Interviewer: Let's open on the surface this nanobody covers on its target, BTNL8 isoform 2 from Pongo abelii. Here are the two chains, each numbered straight along the sequence shown.

Target sequence: MAFMLILVLSFYKLASGQWQVTGPGKFVQASVGEDAVFSCSLFPETSAEAMEVRFFRNQLHAVVHLYRDGEDWESKQMPQYRGRTELVKDSIAGGHVSLRLKNITPSDIGLYGCWFSSQIYDEEATWELRVAGQENPGGIGLEKKARPGRIERRPETCSGGDSGSRDSSPAALCF

Starting nanobody: DVQLVESGGGLVQPGGSLRLSCAASESIIEYYLMAWYRQGPGEQRELVAVIRNTGKTIYADSVKGRFTISRDNAKNMVYLLMSNLRPEDTAVYYCNRGGRKPWGQGTQVTVSS

Structure prediction before any mutation:
């Protein structure tokens, strides 16, 4: 029953030109000096070759990596990310991309997202990057966000869909 | 939590013009794709016009040459200038970011003699 509903919803989204974005889960953990990989995909599968794809920090205008017009645009990246990103596009025709963020430092801790835009539709997913061994009050779920030290216990945004193991599903709903 | 509020609808005769306005509660329209949709009586909601974050515009065939979408990023406003209106343009018009819920109340446009 649930499988059949997913298939019907997939057909409906394909017919309307809409999709969901699935990010790497609620958070990604990396170690200082290593690389972090942020995998994002479209559901149902939709080619992202002709889309604008933006990886961002906190807000959409804060560009970590920009793919547009079939090319990667280094000049649009925030300076701290230039030379540190590689977009893996092997499966972009199926709507799958991964961003490698190289040489992680504690300053990279925070909220990230991936945003996809066709000509008539856009959607995004967000996650937290955590660095191993760092006790940072990270993430949008940080209770600290609503008041500089409280609140984020209300997971009204993406939190509700994170019940799965690594939680890949809630991107469209978490938007 | 961004709110979008549509206004500017009304009753107009065929061949007339109206300008619809969409006010956003936050500065998001310059970063995201914004669009106008419409829903006529007993019909499904349909896309009318899109303005992309780059400024590029896209129109449904039924309104090309008659409608113009624009935005004012400083005022957080999106507009739809409708000219040479026809009875079939009668609908509730909605401003939205990419067809996402929730939809606003919309603004009614009625074209009739």
């Amino acid at each position: 029953m649930a499988f059949m509903l997913i298939l019907v919803l997939s057909f409906y989204k394909l017919a309307s030109g809409q999709w969901q974005v699935t990010g790497p889960g609620k958070f990604v953990q990396a170690s200082v000096g290593e690389d972090a990989v942020f995998s994002c995909s479209l559901f149902p599968e939709t080619s992202a070759e002709a889309m604008e794809v933006r990886f961002f920090r906190n807000q959409l205008h804060a560009v970590v990596h920009l793919y547009r017009d079939g090319e990667d645009w280094e000049s649009k990246q925030m300076p701290q990310y230039r030379g540190r990103t590689e977009l893996v596009k092997d499966s972009i025709a199926g709507g799958h991309v991964s961003l490698r963020l190289k040489n992680i430092t504690p300053s990279d801790i925070g909220l990230y997202g991936c945003w996809f835009s066709s000509q008539i539709y856009d959607e995004e997913a967000t996650w937290e990057l955590r660095v191993a061994g760092q006790e940072n009050p990270g993430g949008i779920g940080l209770e600290k966000k609503a008041r500089p030290g409280r609140i984020e216990r209300r997971p009204e945004t993406c939190s509700g869909g994170d019940s799965g193991s690594r939680d890949s599903s809630p991107a469209a709903l978490c938007f | 939590d961004v709110q979008l509020v549509e206004s500017g609808g009304g009753l107009v005769q065929p061949g007339g013009s109206l300008r619809l306005s969409c006010a956003a509660s936050e500065s998001i329209i310059e970063y995201y794709l914004m669009a106008w949709y419409r829903q006529g009586p007993g019909e499904q909601r349909e896309l009318v016009a899109v303005i992309r974050n780059t400024g590029k515009t896209i129109y449904a065939d039924s309104v090309k040459g008659r409608f113009t979408i624009s935005r004012d990023n400083a005022k957080n406003m999106v507009y739809l200038l409708m000219s040479n209106l026809r009875p079939e343009d009668t609908a509730v018009y909605y401003c939205n970011r990419g067809g996402r819920k929730p939809w606003g109340q919309g603004t009614q446009v009625t074209v009739s003699s």

What does that surface look like?

Designer: It mixes greasy and charged ground. The target offers W115, L60, I120 and Y121 as greasy or aromatic contacts, an acidic run at D122, E123 and E124, and basic R54 and R68 near acidic E52. All of this, structures and outcomes alike, comes from computation; nothing has been measured at the bench.

Interviewer: And how does the starting nanobody sit on it?

Designer: In the model, CDR1 places Y31 on the target's H61, Y32 against L60, W115 and E124, and L33 on I120 and Y121. In CDR2, V50 and I58 cover I120 and Q119, while R52 bonds to the backbone of S118 and Q119. In CDR3, R97 and R100 pair with the acidic run.

Interviewer: The first mutant carries three swaps: Y32V, L33F and V50L. What is predicted to happen to binding?

Designer: Y32 touches the target's L60 and W115 and hydrogen-bonds to E124; L33 and V50 both meet I120. Binding likely goes down, and by a lot. The model settles on no reliable pose, so there are no new contacts to read. One plausible factor is that valine has neither tyrosine's ring nor its hydroxyl, but three swaps share the blame.

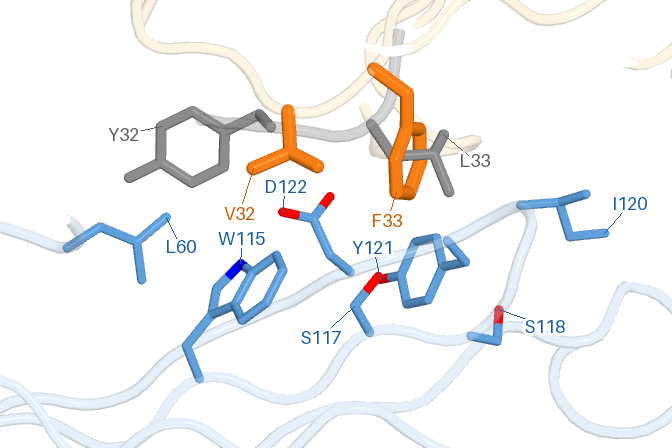
Close-up of Y32V and L33F, with the old side chains in gray, the new ones in orange, and target residues including L60, W115, I120 and D122 in blue. Each close-up shows one of several predicted models, with close polar atoms joined by dashes; only those that persist from model to model count as bonds in the text.

Interviewer: Back to the starting design, then. Next come Y31W, Y32S and L33V together. Is the predicted binding higher or lower?

Designer: Y31 rests on the target's H61, Y32 makes the contacts I just described, and L33 covers I120 and Y121, with its backbone bonded to D122. Lower, most likely, by a clear margin. Again the pose is too uncertain to interpret. Serine keeps a hydroxyl at 32 but gives up the ring, which may matter; the trio can't be separated.

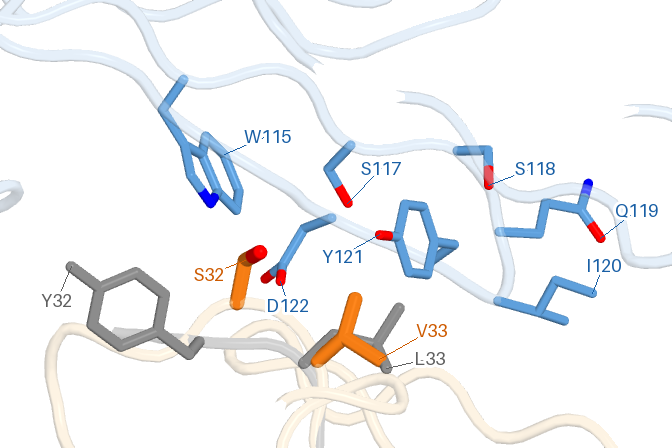
Close-up of Y32S and L33V, the mutant laid onto the earlier design's pose, with target residues including W115, I120, Y121 and D122.

Interviewer: Now a single swap in CDR3, G98S. Is it predicted to raise, reduce or preserve binding?

Designer: G98 only grazes the target's Q18 and Y121. The swap raises binding, by prediction, and clearly, so G98S is carried forward. S98 now sits against Y121 and D122 and hydrogen-bonds to both the side chain and the backbone of D122. A small polar group beside an acid is probably a sensible match. The pose shifts too: L33 gains W115, while R100 loses its salt bridge with D122.

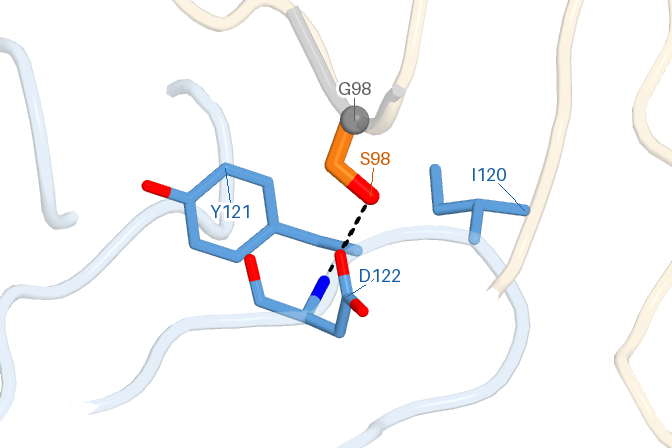
Close-up of G98S, the old binder laid onto the new pose, with the target's I120, Y121 and D122.

Interviewer: On top of G98S, try I28F with Y31H. What's the expected effect on binding?

Designer: I28 has no steady contact with the target, and Y31 sits on H61. The predicted effect is neutral, so neither swap is kept. F28 still finds no steady partner. H31 holds H61 and adds L60, and R100 regains its salt bridge with D122. The contacts don't explain why those additions bring no gain.

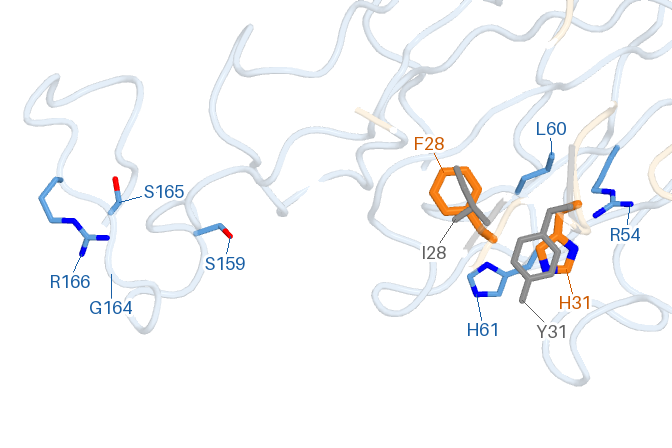
Close-up of I28F and Y31H, with target residues including R54, L60, H61 and R166.

Interviewer: Then L33N, R52K and K56A, again on the G98S design. Is the binder predicted to attach better than before?

Designer: L33 covers the target's W115, I120 and Y121. R52 touches Q119 and bonds to the backbone of S118 and Q119, while K56 has no steady contact. No, it is predicted to attach far less well. With no dependable pose, the cause stays open. Lysine keeps the charge at 52 but not arginine's broader polar head, which may count against it.

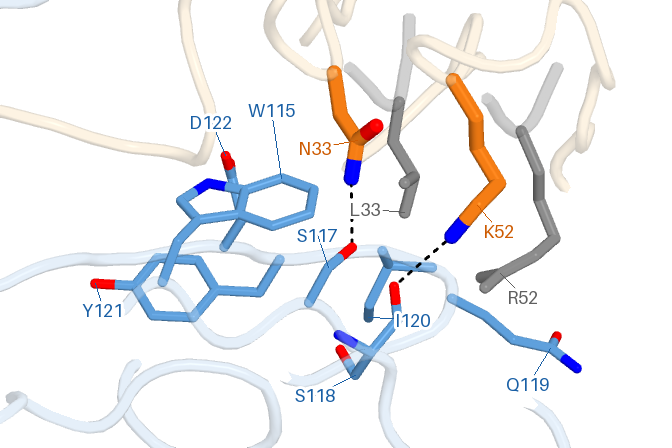
Close-up of L33N and R52K, with target residues including W115, S118, Q119 and D122.

Interviewer: L33N returns in the next mutant, this time with I28F and I58Y. What is binding expected to do?

Designer: L33 has the same greasy contacts as before, I28 has none that is steady, and I58 touches the target's Q119 and I120. Binding likely goes up, by a large margin, and all three swaps are carried forward. N33 keeps W115 and gains hydrogen bonds to S117 and D122. F28 now reaches H61, and Y58 holds the same two residues as I58 did. R100 pairs with D122 and E124, though R97 loses D122. Polar N33 probably suits its polar neighbors, but no single swap can claim the gain.

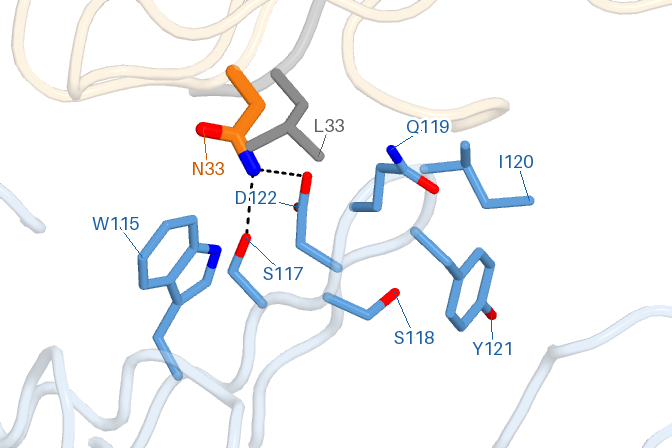
Close-up of L33N, with target residues including W115, S117, I120 and D122.

Interviewer: So the best design so far has F28, N33, Y58 and S98. Swap Y58D alone: is predicted binding higher or lower?

Designer: Y58 lies on the target's Q119 and I120. Lower, most likely, and severely. The model gives no trustworthy pose. Since this swap stands alone, the predicted loss belongs to it: a small, charged aspartate is probably a poor replacement for a broad ring beside greasy I120.

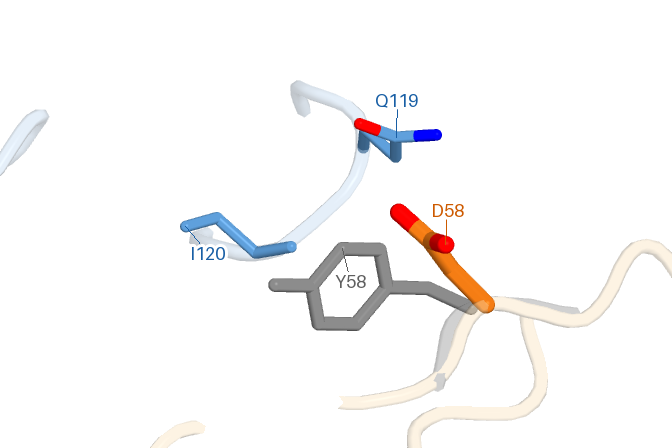
Close-up of Y58D, the mutant laid onto the earlier design's pose, with the target's Q119 and I120.

Interviewer: Next, Y31I, R52S and N53G on that same design. Are they predicted to raise, reduce or preserve binding?

Designer: Y31 sits on the target's H61, and its backbone bonds to R54. R52 touches Q119 and bonds to the backbone of S118; N53 hydrogen-bonds to E52. The mutant is predicted to reduce binding, by a large margin, and its pose can't be relied on. Serine removes arginine's charge and reach, and glycine has no side chain to offer E52. Either could contribute, as could Y31I.

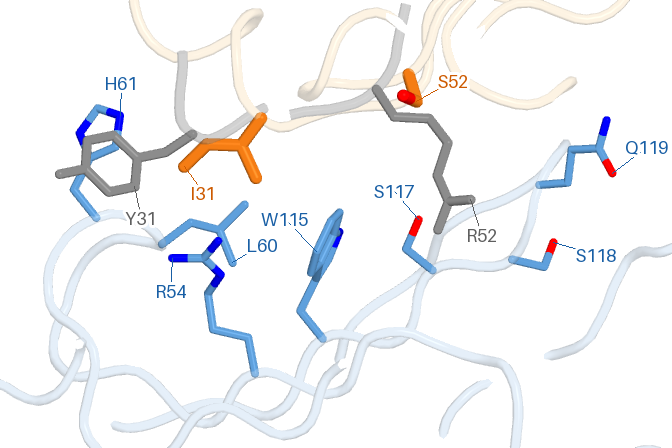
Close-up of Y31I and R52S, with target residues including R54, H61, S118 and Q119.

Interviewer: Position 53 again, but with an acid: N53D, together with T57I. The expected effect?

Designer: N53 bonds to the target's E52, and T57 has no steady contact. Positive, the model says, by a clear step, so both swaps are carried forward. D53 forms salt bridges with R54 and R68 and touches W115, although it also sits near E52, a like charge. The attraction to two arginines probably outweighs that repulsion. I57 still touches nothing steadily, but its share can't be ruled out. Elsewhere, V50 regains I120 and K56 pairs with D69.

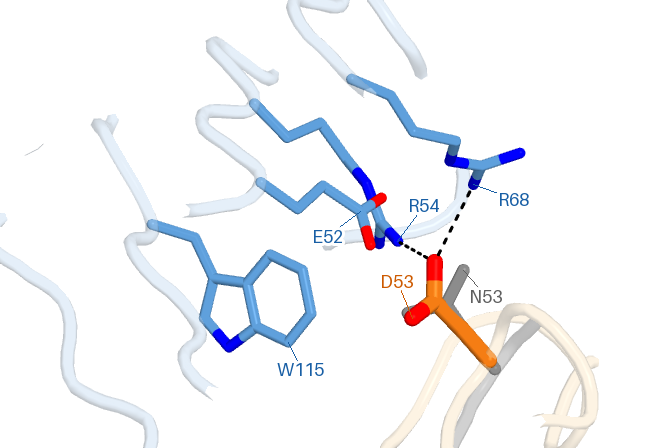
Close-up of N53D, the old binder laid onto the new pose, with the target's E52, R54, R68 and W115.

Interviewer: With D53 and I57 now in the best design so far, take F28H and Y32W. Is the binder predicted to attach better?

Designer: F28 packs against the target's H61, and Y32 against L60. No, it is expected to attach less well, by a plain margin. H28 stays on H61, but W32 only grazes L60 as the pose shifts. That weaker contact may be part of the loss, though the swaps came as a pair.

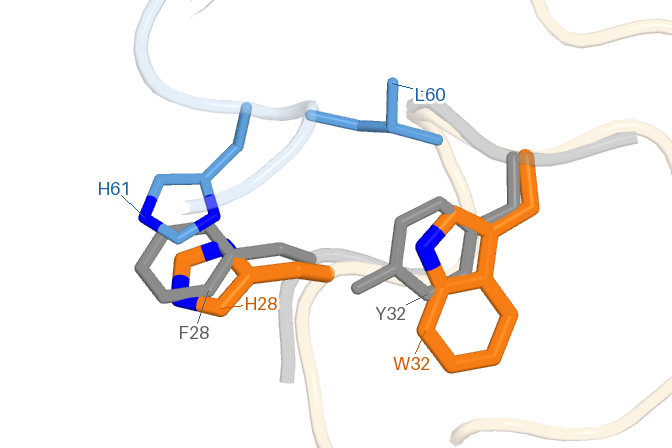
Close-up of F28H and Y32W, with the target's L60 and H61.

Interviewer: What is predicted for binding with F28M, N33K and P102T?

Designer: F28 is on the target's H61; N33 touches W115 and bonds to S117 and D122; P102 has no steady contact. Binding likely goes down, and far. Yet K33 looks busy: a salt bridge with D122 and hydrogen bonds to S117 and to the backbone of S118 and Y121. M28 keeps H61. Meanwhile D53 loses W115, and R52 loses S117 and Q119. Perhaps the longer, charged lysine disturbs those neighbors, but the contacts alone don't settle it.

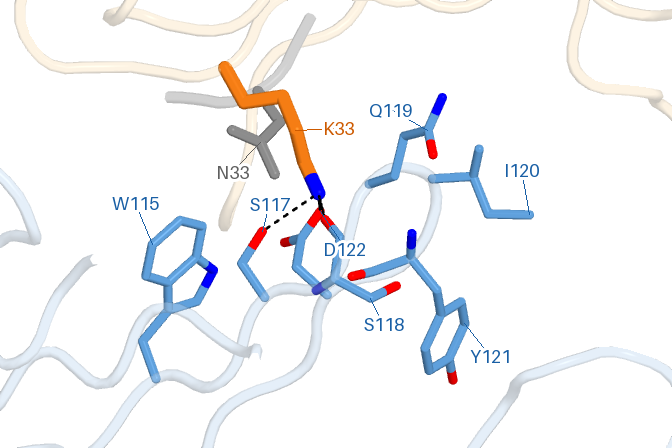
Close-up of N33K, with target residues including W115, S117, Y121 and D122.

Interviewer: A lone swap again, Y58G. Is predicted binding higher or lower?

Designer: Y58 covers the target's Q119 and I120. Lower, most likely, by a large margin. G58 has no steady contact, and the binder takes up a different pose. Glycine has no side chain to cover that patch, which is the likeliest reason.

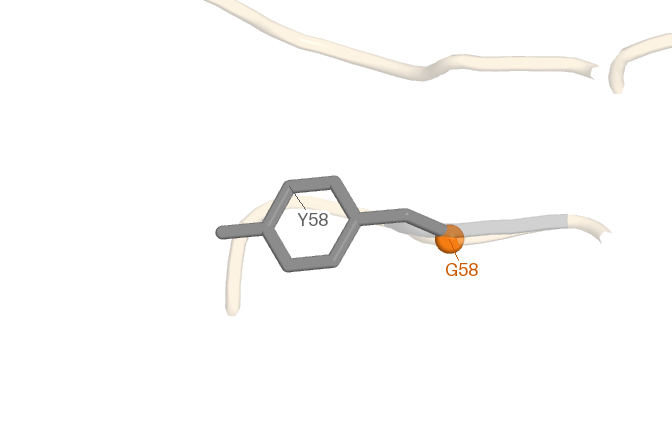
Close-up of Y58G, the old binder laid onto the new pose, with no target residue close enough to be drawn.

Interviewer: Then V50T, T54V and K101E together. Is binding predicted to be raised, reduced or preserved?

Designer: V50 packs on the target's I120, T54 on R68, and K101 just brushes S165. The mutant is predicted to reduce binding, by a wide margin. T50 keeps I120 and adds a bond to the backbone of Q119, but V54 and E101 touch nothing steadily. R52 also leaves S117, S118 and Q119 and ends up near R54, where like charges repel. That may weigh on the result, though no one swap can be blamed.

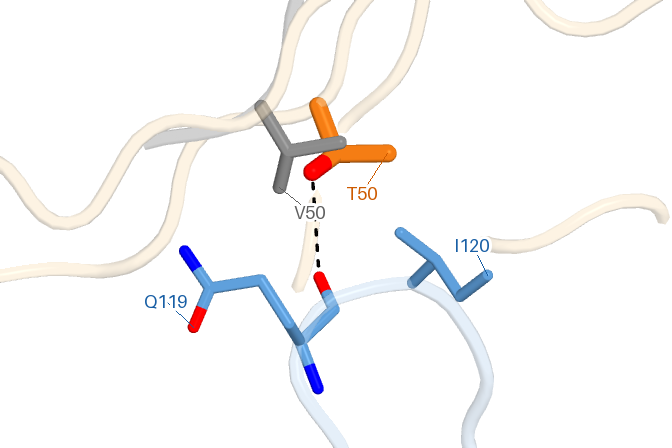
Close-up of V50T, with the target's Q119 and I120.

Interviewer: Now F28W by itself. The expected effect?

Designer: F28 rests on the target's H61. Neutral, as far as the model can tell, so F28 stays. W28 keeps H61 despite a shift in pose. One aromatic ring system seems to stand in for the other here, with no predicted benefit from the extra size.

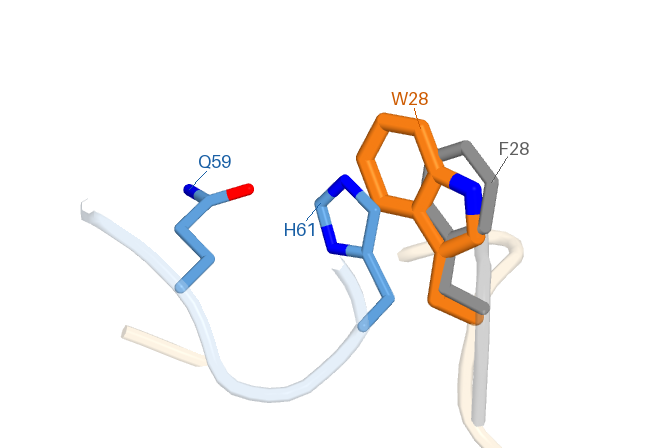
Close-up of F28W, with the target's Q59 and H61.

Interviewer: Next, E26T, N33H and K101H. Is the binder predicted to attach better than before?

Designer: E26 has no steady contact, N33 holds the target's W115, S117 and D122, and K101 barely meets S165. No, the prediction is that it attaches much less well. H33 keeps W115 and S117 but loses the bond to D122. D53 also comes off W115, and K56 loses its salt bridge with D69. Losing polar and charged partners fits the drop, but it can't be assigned to one swap.

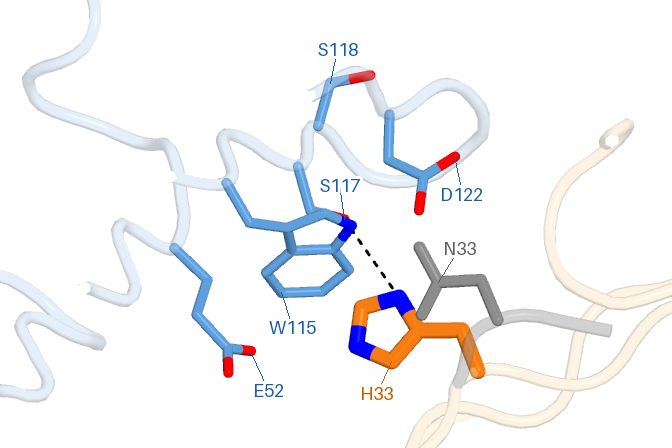
Close-up of N33H, with target residues including E52, W115, S117 and D122.

Interviewer: What is binding expected to do with Y32R and R100H?

Designer: Y32 packs on the target's L60. R100 pairs with D122, E123 and E124, despite the like charge of R166 nearby. Binding likely goes down, by a large margin. R32 keeps L60 and even gains a salt bridge with E124. H100 still bonds to E123 and to the backbone of D122, but the salt bridges of R100 are gone. Histidine is mostly uncharged at neutral pH, so a weaker pull on the acidic run is a fair inference.

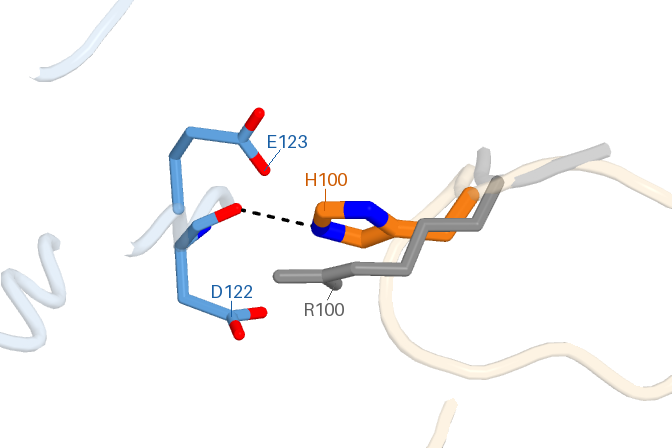
Close-up of R100H, the old binder laid onto the new pose, with the target's D122 and E123.

Interviewer: And Y32W, T54G and G99R: is predicted binding higher or lower?

Designer: Y32 is on the target's L60, T54 is on R68, and G99 barely reaches S165 and R166. Lower, most likely, and heavily. W32 and G54 only graze their old partners, R99 hardly meets Q18, and the whole pose is different. Glycine's missing side chain may explain the thinner contact with R68, but the three swaps can't be told apart.

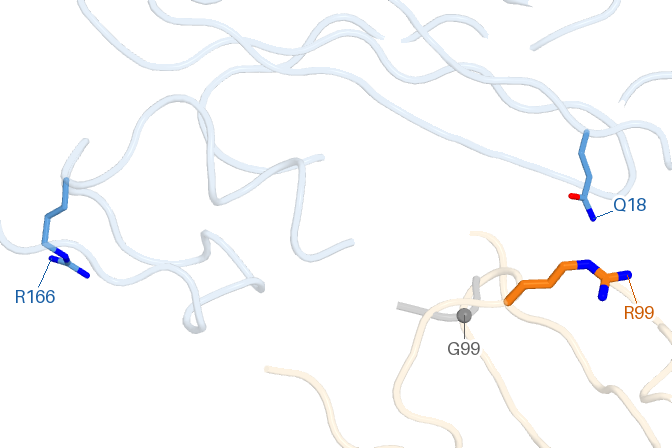
Close-up of G99R, with the target's Q18 and R166.

Interviewer: That completes the series. Which design stands at the end?

Designer: The one that took on N53D and T57I, on top of G98S, I28F, L33N and I58Y. It is predicted to bind far better than the starting nanobody.

Final design: DVQLVESGGGLVQPGGSLRLSCAASESFIEYYNMAWYRQGPGEQRELVAVIRDTGKIYYADSVKGRFTISRDNAKNMVYLLMSNLRPEDTAVYYCNRSGRKPWGQGTQVTVSS

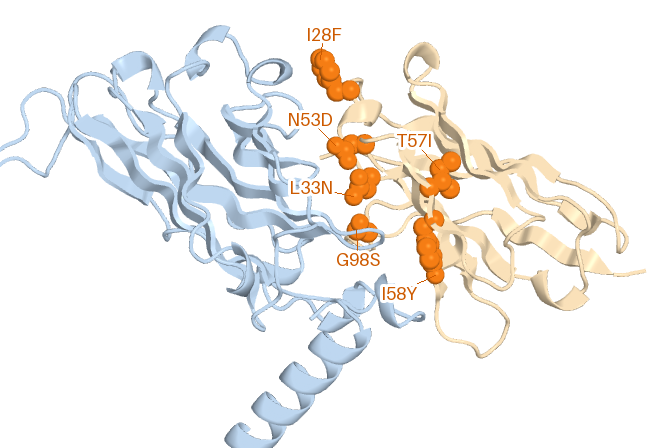
The whole final complex, target in pale blue and binder in pale orange, with the side chains that differ from the start as orange spheres.

Interviewer: So what does this target want from a binder?

Designer: The predictions favor a broad ring at binder position 58, over the target's Q119 and I120. That is the firmest lesson, because aspartate and glycine each fare badly there alone. At 98, a small polar serine beside D122 also earns its predicted gain alone. At 28, an aromatic group on H61 looks suitable, and phenylalanine and tryptophan come out level.

Interviewer: And the positions where swaps came bundled?

Designer: There the advice is softer. Asparagine at 33 suits W115, S117 and D122 in the best design, while lysine and histidine appear only in mutants predicted to do worse. But asparagine was in one such mutant too, so its company matters. An acid at 53 can pair with R54 and R68. The predictions also favor keeping arginine at 100 for the acidic run and at 52 for S117, S118 and Q119. Tyrosine at 32 looks worth keeping as well, since every mutant that replaced it fell in the predictions.

Interviewer: What should a designer avoid?

Designer: Avoid stripping the side chain or placing an acid at 58, and be wary of giving up the positive charge at 100. Don't simply tally contacts, either: the lysine at 33 gained several and its mutant still fell in the predictions. They favor swaps that add a fitting partner while leaving the neighboring contacts in place.